User: The target is the ribonuclease VapC from Rhodothermales: MSVSAYLLDTGPLVALLNQRDRYHHWAVRTIDALEAPLLTCESVVSEAWFLVRRGGGNPLRLLELLHVLDVNVMPAWSPRLEAILRRYADRISVADASLLALAEAEKGRIVVTTDRDDFTVYRIHRRQVVPTLMPPD

The starting design is a 64-residue minibinder: LEAMFKQPIFKQALKFYKSSKNAEEMEKKVAKYAKENGLDSPDDQAFLTVTVLYFRREFRKRDA

Computed backbone of the complex, before any changes:
């Protein structure tokens, strides 16, 4: 069985760009091993840009990372995204909802994230926890 | 963006790609180089690592 793509959340992107991030080494090893296409979306890029800048880093490195690793920034705004936002309006970010919408739109997509607490709550297809790749506890 | 491929960082990353058999060995070499050369910024060290990942992934594609 093959994975069709990996959807990169904000955490892994920020971790790759900061040697002292708690998850830096996990992110490096994880990305090194992934053989399917790497995807993200604009809302995730927006969050990552803000966090890198707030952390004192150079956010232009994010642009270079997306280019170097051939990360495809997918259009995510859709009726599917809007339905997810309505379902979880009291807690979900647009970035998380966007990744859920992209994961629901095509089988074989796996969300790569460091945010275990949030992604264990959200459901796609009304019932299923989205497939994830996370650092070990 | 095109100018970043001319940067010395890409030349150094290629050296680490060629001299490292796996990601763990690569990370250790990057860390040693950063310490010895005053590359103290966590984002500069991290980006050197990302650049080595580029070579590891790109050449793996060509071998497949």
């Amino acid at each position: 069985m093959s994975v069709s793509a990996y959807l990169l959340d904000t955490g892994p992107l920020v971790a790759l760009l900061n040697q002292r991030d708690r998850y830096h080494h996990w992110a490096v090893r994880t990305i090194d091993a992934l053989e399917a296409p790497l995807l993200t979306c604009e809302s995730v890029v927006s969050e990552a840009w803000f966090l890198v800048r707030r952390g004192g880093g150079n956010p232009l490195r994010l642009l270079e990372l997306l280019h170097v690793l051939d990360v495809n920034v997918m259009p995510a705004w859709s009726p599917r995204l809007e339905a997810i936002l309505r379902r979880y309006a009291d807690r979900i970010s647009v970035a998380d909802a966007s990744l859920l919408a992209l994961a629901e739109a095509e089988k074989g997509r796996i969300v790569v994230t460091t945010d275990r607490d949030d992604f264990t709550v959200y459901r796609i297809h009304r019932r299923q926890v989205v497939p994830t790749l996370m650092p070990p506890d | 963006l095109e100018a970043m491929f001319k940067q010395p960082i890409f030349k150094q990353a290629l050296k680490f790609y060629k001299s490292s058999k796996n990601a763990e060995e690569m990370e250790k070499k990057v860390a040693k180089y950063a310490k010895e050369n005053g590359l103290d910024s966590p984002d500069d060290q991290a980006f050197l690592t990302v650049t080595v990942l580029y070579f590891r992934r790109e050449f793996r594609k060509r071998d497949a």

Where do they meet?

Expert: Mainly along the binder's fourth helix, which covers a hydrophobic target patch including Leu17, Leu65, Val68 and Leu69, bordered by Asp32, Arg61 and the Gln19 loop. All structures and binding outcomes here are computed, not measured. Each trial modifies the parent sequence, the best binder so far.

User: What do Asp43Asn and Gln45Met do in the first trial?

Expert: Asp43 hydrogen-bonds to the target's Asn58 backbone, and Gln45 rests against its Gln19. Predicted binding is essentially unchanged. Asn43 and Met45 preserve those contacts, which may explain the tolerance.

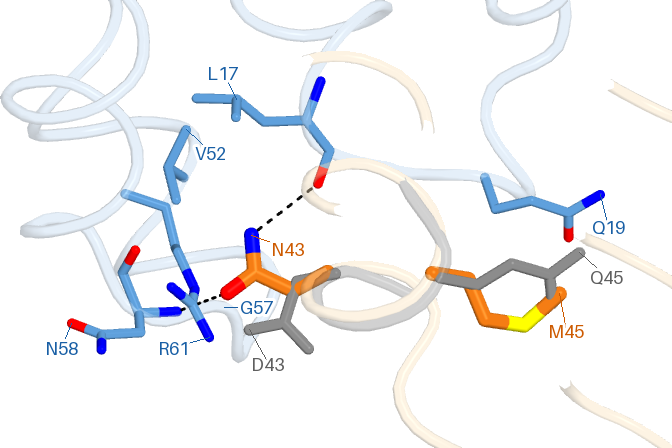
Asp43Asn and Gln45Met near target Asn58 and Gln19, with old side chains gray, new ones orange and target residues blue. Throughout, dashed lines are the polar contacts of just the one model drawn; some don't hold up in repeat predictions, and the text doesn't count them.

User: And Asp40Glu with Tyr54Leu?

Expert: Asp40 grazes target Arg20, while Tyr54 lies against target Val68. Predicted binding is far weaker. Glu40 makes no lasting contact, and binder Val50 loses target Leu16. Leu54 still reaches Val68, but may cover it less well than an aromatic ring.

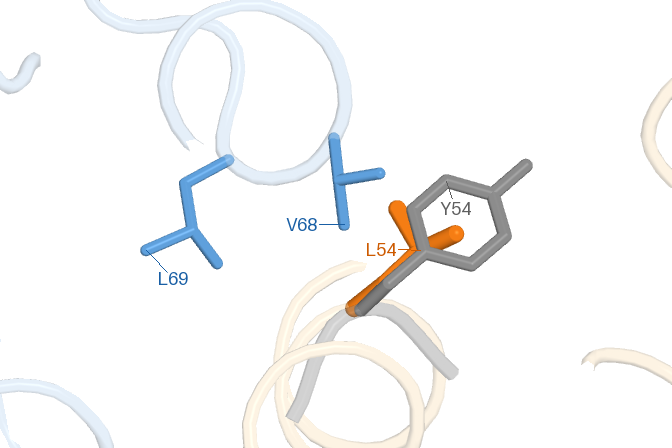
Tyr54Leu beside target Val68 and Leu69.

User: What about Gln7Asp?

Expert: Gln7 sits in a loop without a persistent partner. The variant is predicted to bind about equally well, and Asp7 also stays free.

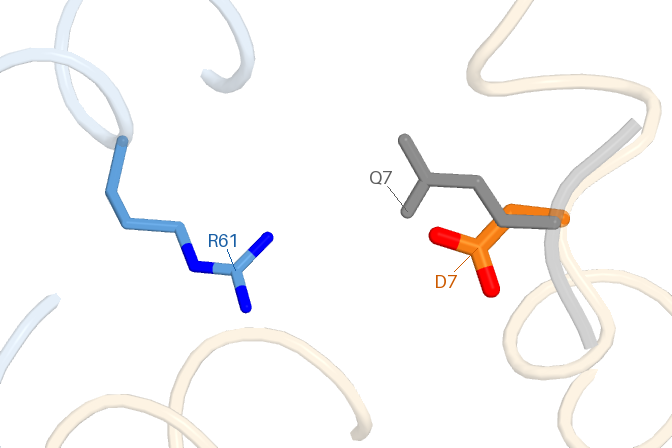
Gln7Asp near target Arg61.

User: How do Phe47Asn, Leu53His and Arg57Leu fare?

Expert: On the target, Phe47 touches Arg61 and Glu64, Leu53 meets Val28, Ile31 and Asp32, and Arg57 hydrogen-bonds to the Ile31 and Leu34 backbone. The variant underperforms badly in silico. The binder shifts: Asn47 hydrogen-bonds to Arg61, while His53 and Leu57 meet Leu69. Lost hydrophobic bulk and backbone bonds could both contribute.

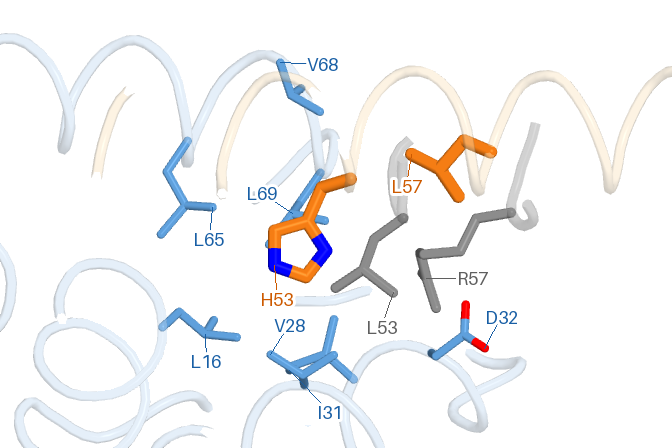
Leu53His and Arg57Leu among target Val28, Ile31, Asp32 and Leu69.

User: What happens with Phe5Tyr, Gln45Met and Val50Ala?

Expert: Phe5 has no regular partner, Gln45 touches target Gln19, and Val50 nestles among target Leu16, Leu65 and Leu69. This design is predicted to bind much worse. Ala50 hardly reaches the patch, probably leaving a gap. It is the main suspect, since Met45 is tolerated earlier and Tyr5 makes no contact.

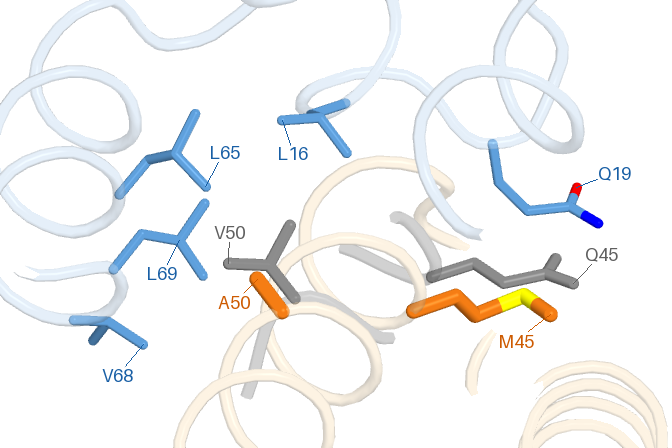
Val50Ala and Gln45Met with target Leu16, Gln19, Leu65 and Leu69.

User: And Met26Lys with Arg60Phe?

Expert: Met26 brushes target Val28, and Arg60 forms a salt bridge and a backbone hydrogen bond with target Asp32. Predicted binding is weaker. The pose moves, and neither new residue engages the target. Phenylalanine cannot pair with a carboxylate, a plausible cause.

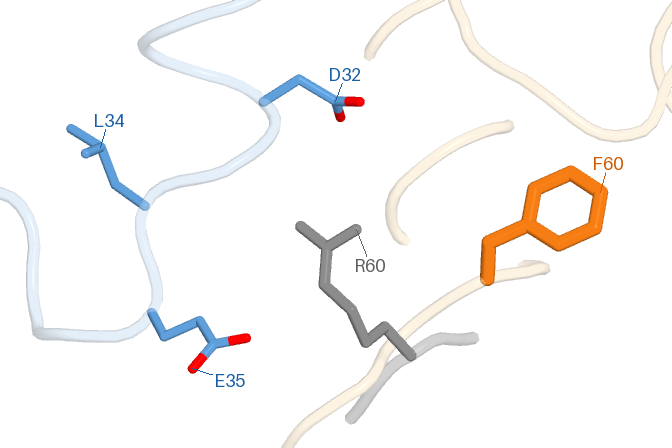
Arg60Phe near target Asp32.

User: What comes of Glu27Trp and Val52Ile?

Expert: Glu27 hydrogen-bonds to target His25, touches Val28 and pairs with Arg29, while binder Val52 has no lasting contact. The variant outperforms its parent in silico and becomes the parent sequence. Neither new residue holds the target, but the binder resettles, bringing its Asp43 and Ala46 against target Arg61. The benefit may therefore be indirect.

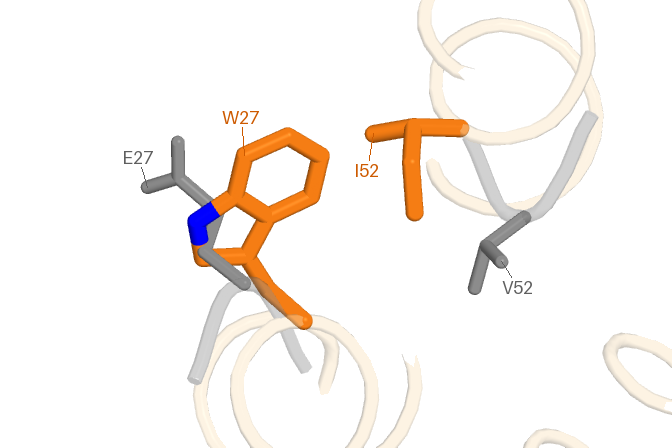
Glu27Trp and Val52Ile, with the old binder laid onto the new pose and no target residue close enough to draw.

User: How does Gln7Asp behave in this parent?

Expert: Gln7 now skims target Arg61 and Glu64. Predicted binding holds level, so the parent stays. Asp7 drops those faint contacts, suggesting they matter little.

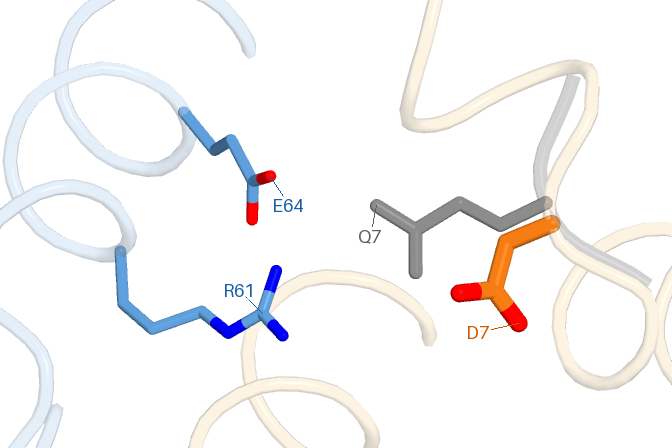
Gln7Asp near target Arg61 and Glu64.

User: Suppose Gln7Asp comes with Pro42Ile and Ala64Gln?

Expert: Gln7 has only those glancing contacts, and in this pose binder Pro42 and Ala64 have no consistent partners. Predicted binding is stronger, and all three substitutions enter the parent sequence. Only Ile42 gains contacts, against target Asn18 and Arg20. Its branched hydrocarbon fitting that loop is the likeliest explanation, though it is not tested alone.

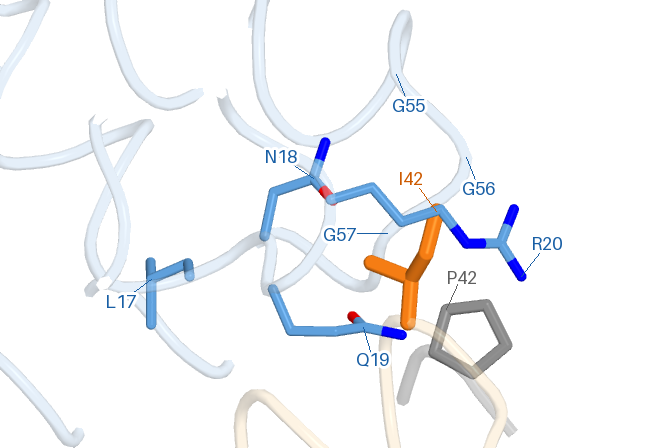
Pro42Ile beside target Asn18, Gln19 and Arg20.

User: What about Met4Glu, Asp43His and Gln45Ala?

Expert: Met4 leans on target Glu64 and Val68, Asp43 touches Asn58 and forms a salt bridge with Arg61, and Gln45 meets Gln19. Predicted binding is far weaker, with no reliable placement of the binder, so new contacts are unknown. Glu4 might repel Glu64, and His43 gives up the charge that complements Arg61.

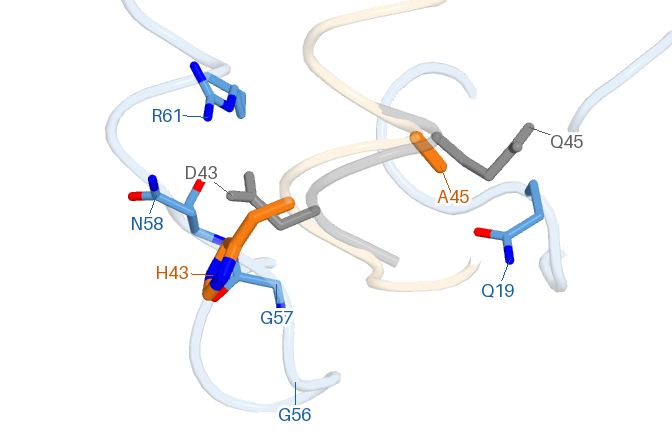
Asp43His and Gln45Ala laid onto the earlier pose, near target Gln19, Asn58 and Arg61.

User: And Asp40Glu by itself?

Expert: The Asp40 backbone now hydrogen-bonds to target Gln19. The variant is predicted to bind much as its parent does, and Glu40 keeps that bond. This points toward Tyr54Leu as the cause of the second trial's loss, although the parent differs.

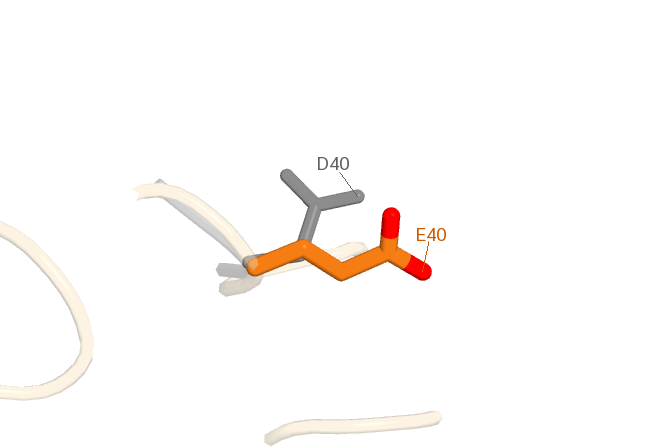
Asp40Glu, with no target residue close enough to draw.

User: What do Asp40Asn, Ile42Pro and Phe47Tyr do?

Expert: On the target, Asp40 bonds to Gln19, Ile42 touches Asn18 and Arg20, and Phe47 lies against Arg61 and Glu64. The combination underperforms in silico. Tyr47 retains the ring's contacts, but Asn40 and Pro42 lose theirs, so a looser hold on the Gln19 loop seems responsible.

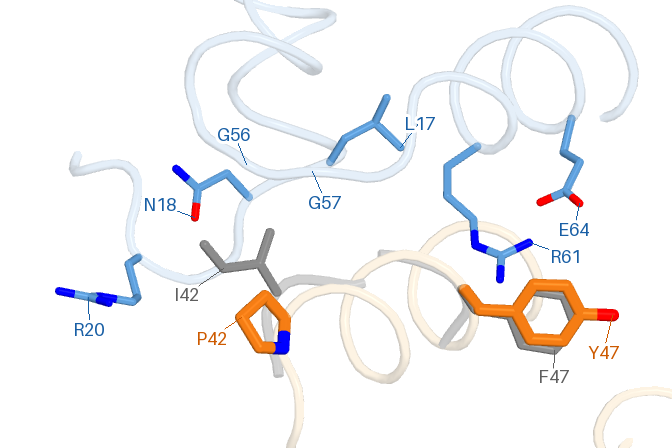
Ile42Pro and Phe47Tyr with target Asn18, Arg20, Arg61 and Glu64.

User: How about Leu1Ala?

Expert: Leu1 rests on target His67. Predicted binding is about the same. Ala1 still reaches His67, so bulk appears unnecessary here.

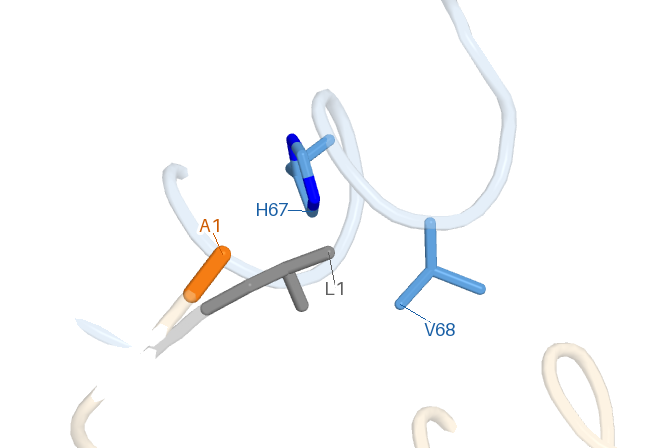
Leu1Ala near target His67 and Val68.

User: And Leu1Val, Asp40Thr and Ala46Gln?

Expert: Leu1 touches target His67, Asp40 bonds to Gln19, and Ala46 tucks against Leu17 and Arg61. This variant is predicted to bind worse. Val1 keeps its contact, and Gln46 adds hydrogen bonds to the target's Leu17 and Asn58 backbone. However, Thr40 and Ile42 disengage. The larger glutamine may push them away, or losing Asp40 may loosen that region.

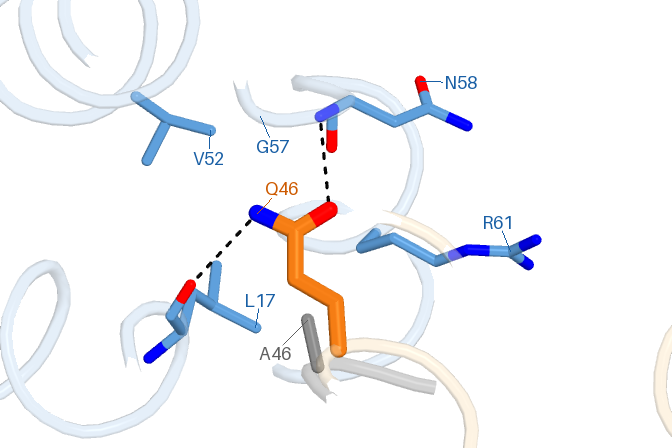
Ala46Gln among target Leu17, Gly57, Asn58 and Arg61.

User: What happens with Trp27Glu?

Expert: Trp27 has no sustained target contact. Predicted binding is stronger, making this the parent sequence. The restored Glu27 does not regain its original partners, and binder Arg56 and Arg60 lose some contact with target Asp32, so the contacts do not explain the gain. It does suggest that Val52Ile drives the earlier improvement.

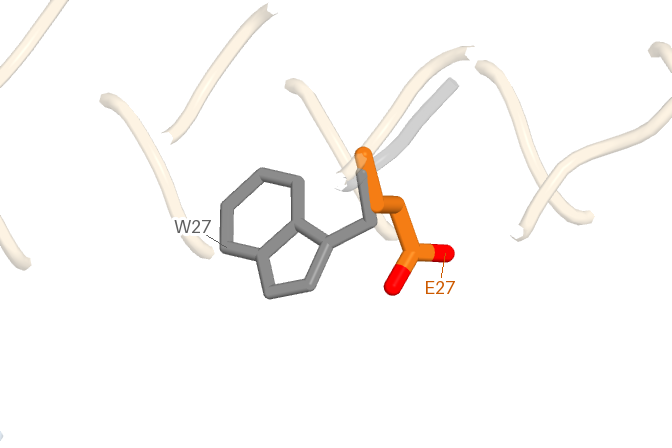
Trp27Glu, with no target residue close enough to draw.

User: What about Gln45Glu with Val50Ile?

Expert: Gln45 touches target Gln19, and Val50 now meets target Glu64, Leu65 and Val68. The pair performs comparably in silico, and the parent stays. Glu45 adds a salt bridge to Arg20, and Ile50 also reaches Leu17 and Arg61, while binder Ile42 loses Asn18. Gains and losses may cancel.

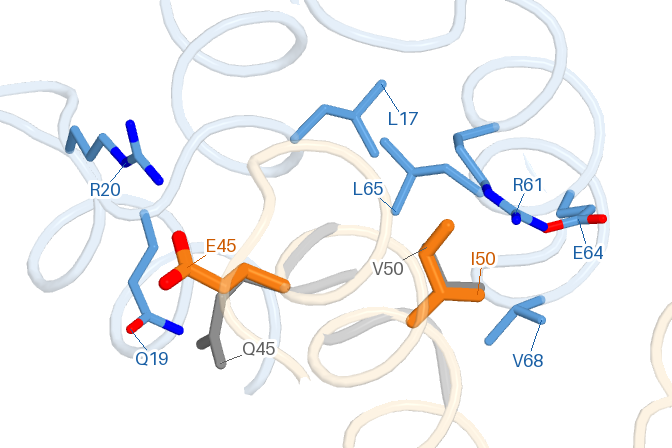
Val50Ile and Gln45Glu with target Leu17, Arg20, Leu65 and Val68.

User: Which design is best overall?

Expert: The one carrying Gln7Asp, Pro42Ile, Val52Ile and Ala64Gln: LEAMFKDPIFKQALKFYKSSKNAEEMEKKVAKYAKENGLDSIDDQAFLTVTILYFRREFRKRDQ

It is predicted to bind far better than the starting design, with a confidently modelled interface.

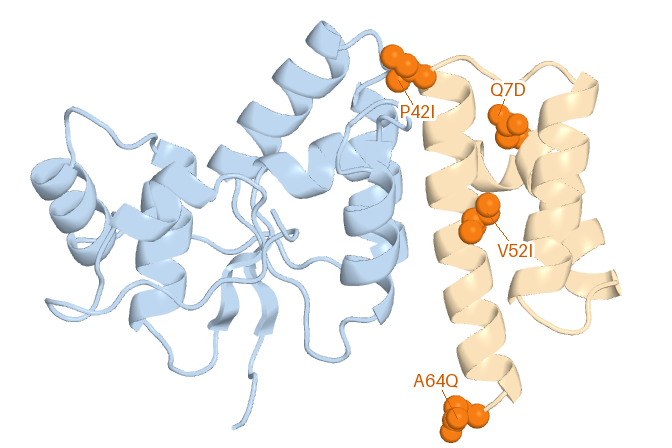
The final complex, with the target pale blue, the binder pale orange and side chains differing from the start as orange spheres.

User: What does this target want from a binder?

Expert: The predictions favor a helix with a hydrophobic center and complementary charges at its edges. Binder Val50, Leu53 and Tyr54 cover target Leu65, Val68 and Leu69, helped by Met4 and Arg57. Position 50 seems to need at least valine's bulk, and position 54 an aromatic ring. Aromatic Phe47 and small Ala46 sit against target Arg61, which pairs with binder Asp43. At the other end, Arg56 and Arg60 complement target Asp32.

Along the target's Gln19 loop, the predictions favor Ile42 and an acidic residue at binder position 40. Positions 1 and 7 appear forgiving, and position 45 tolerates methionine or glutamate. Position 27 does better with glutamate than tryptophan, and Ile52 may help indirectly.

They argue against shrinking the central hydrophobic residues or making them polar, enlarging Ala46, placing an acid near target Glu64 through position 4, or removing the Arg60 salt bridge. Most of this comes from combined substitutions, so individual roles remain inferences.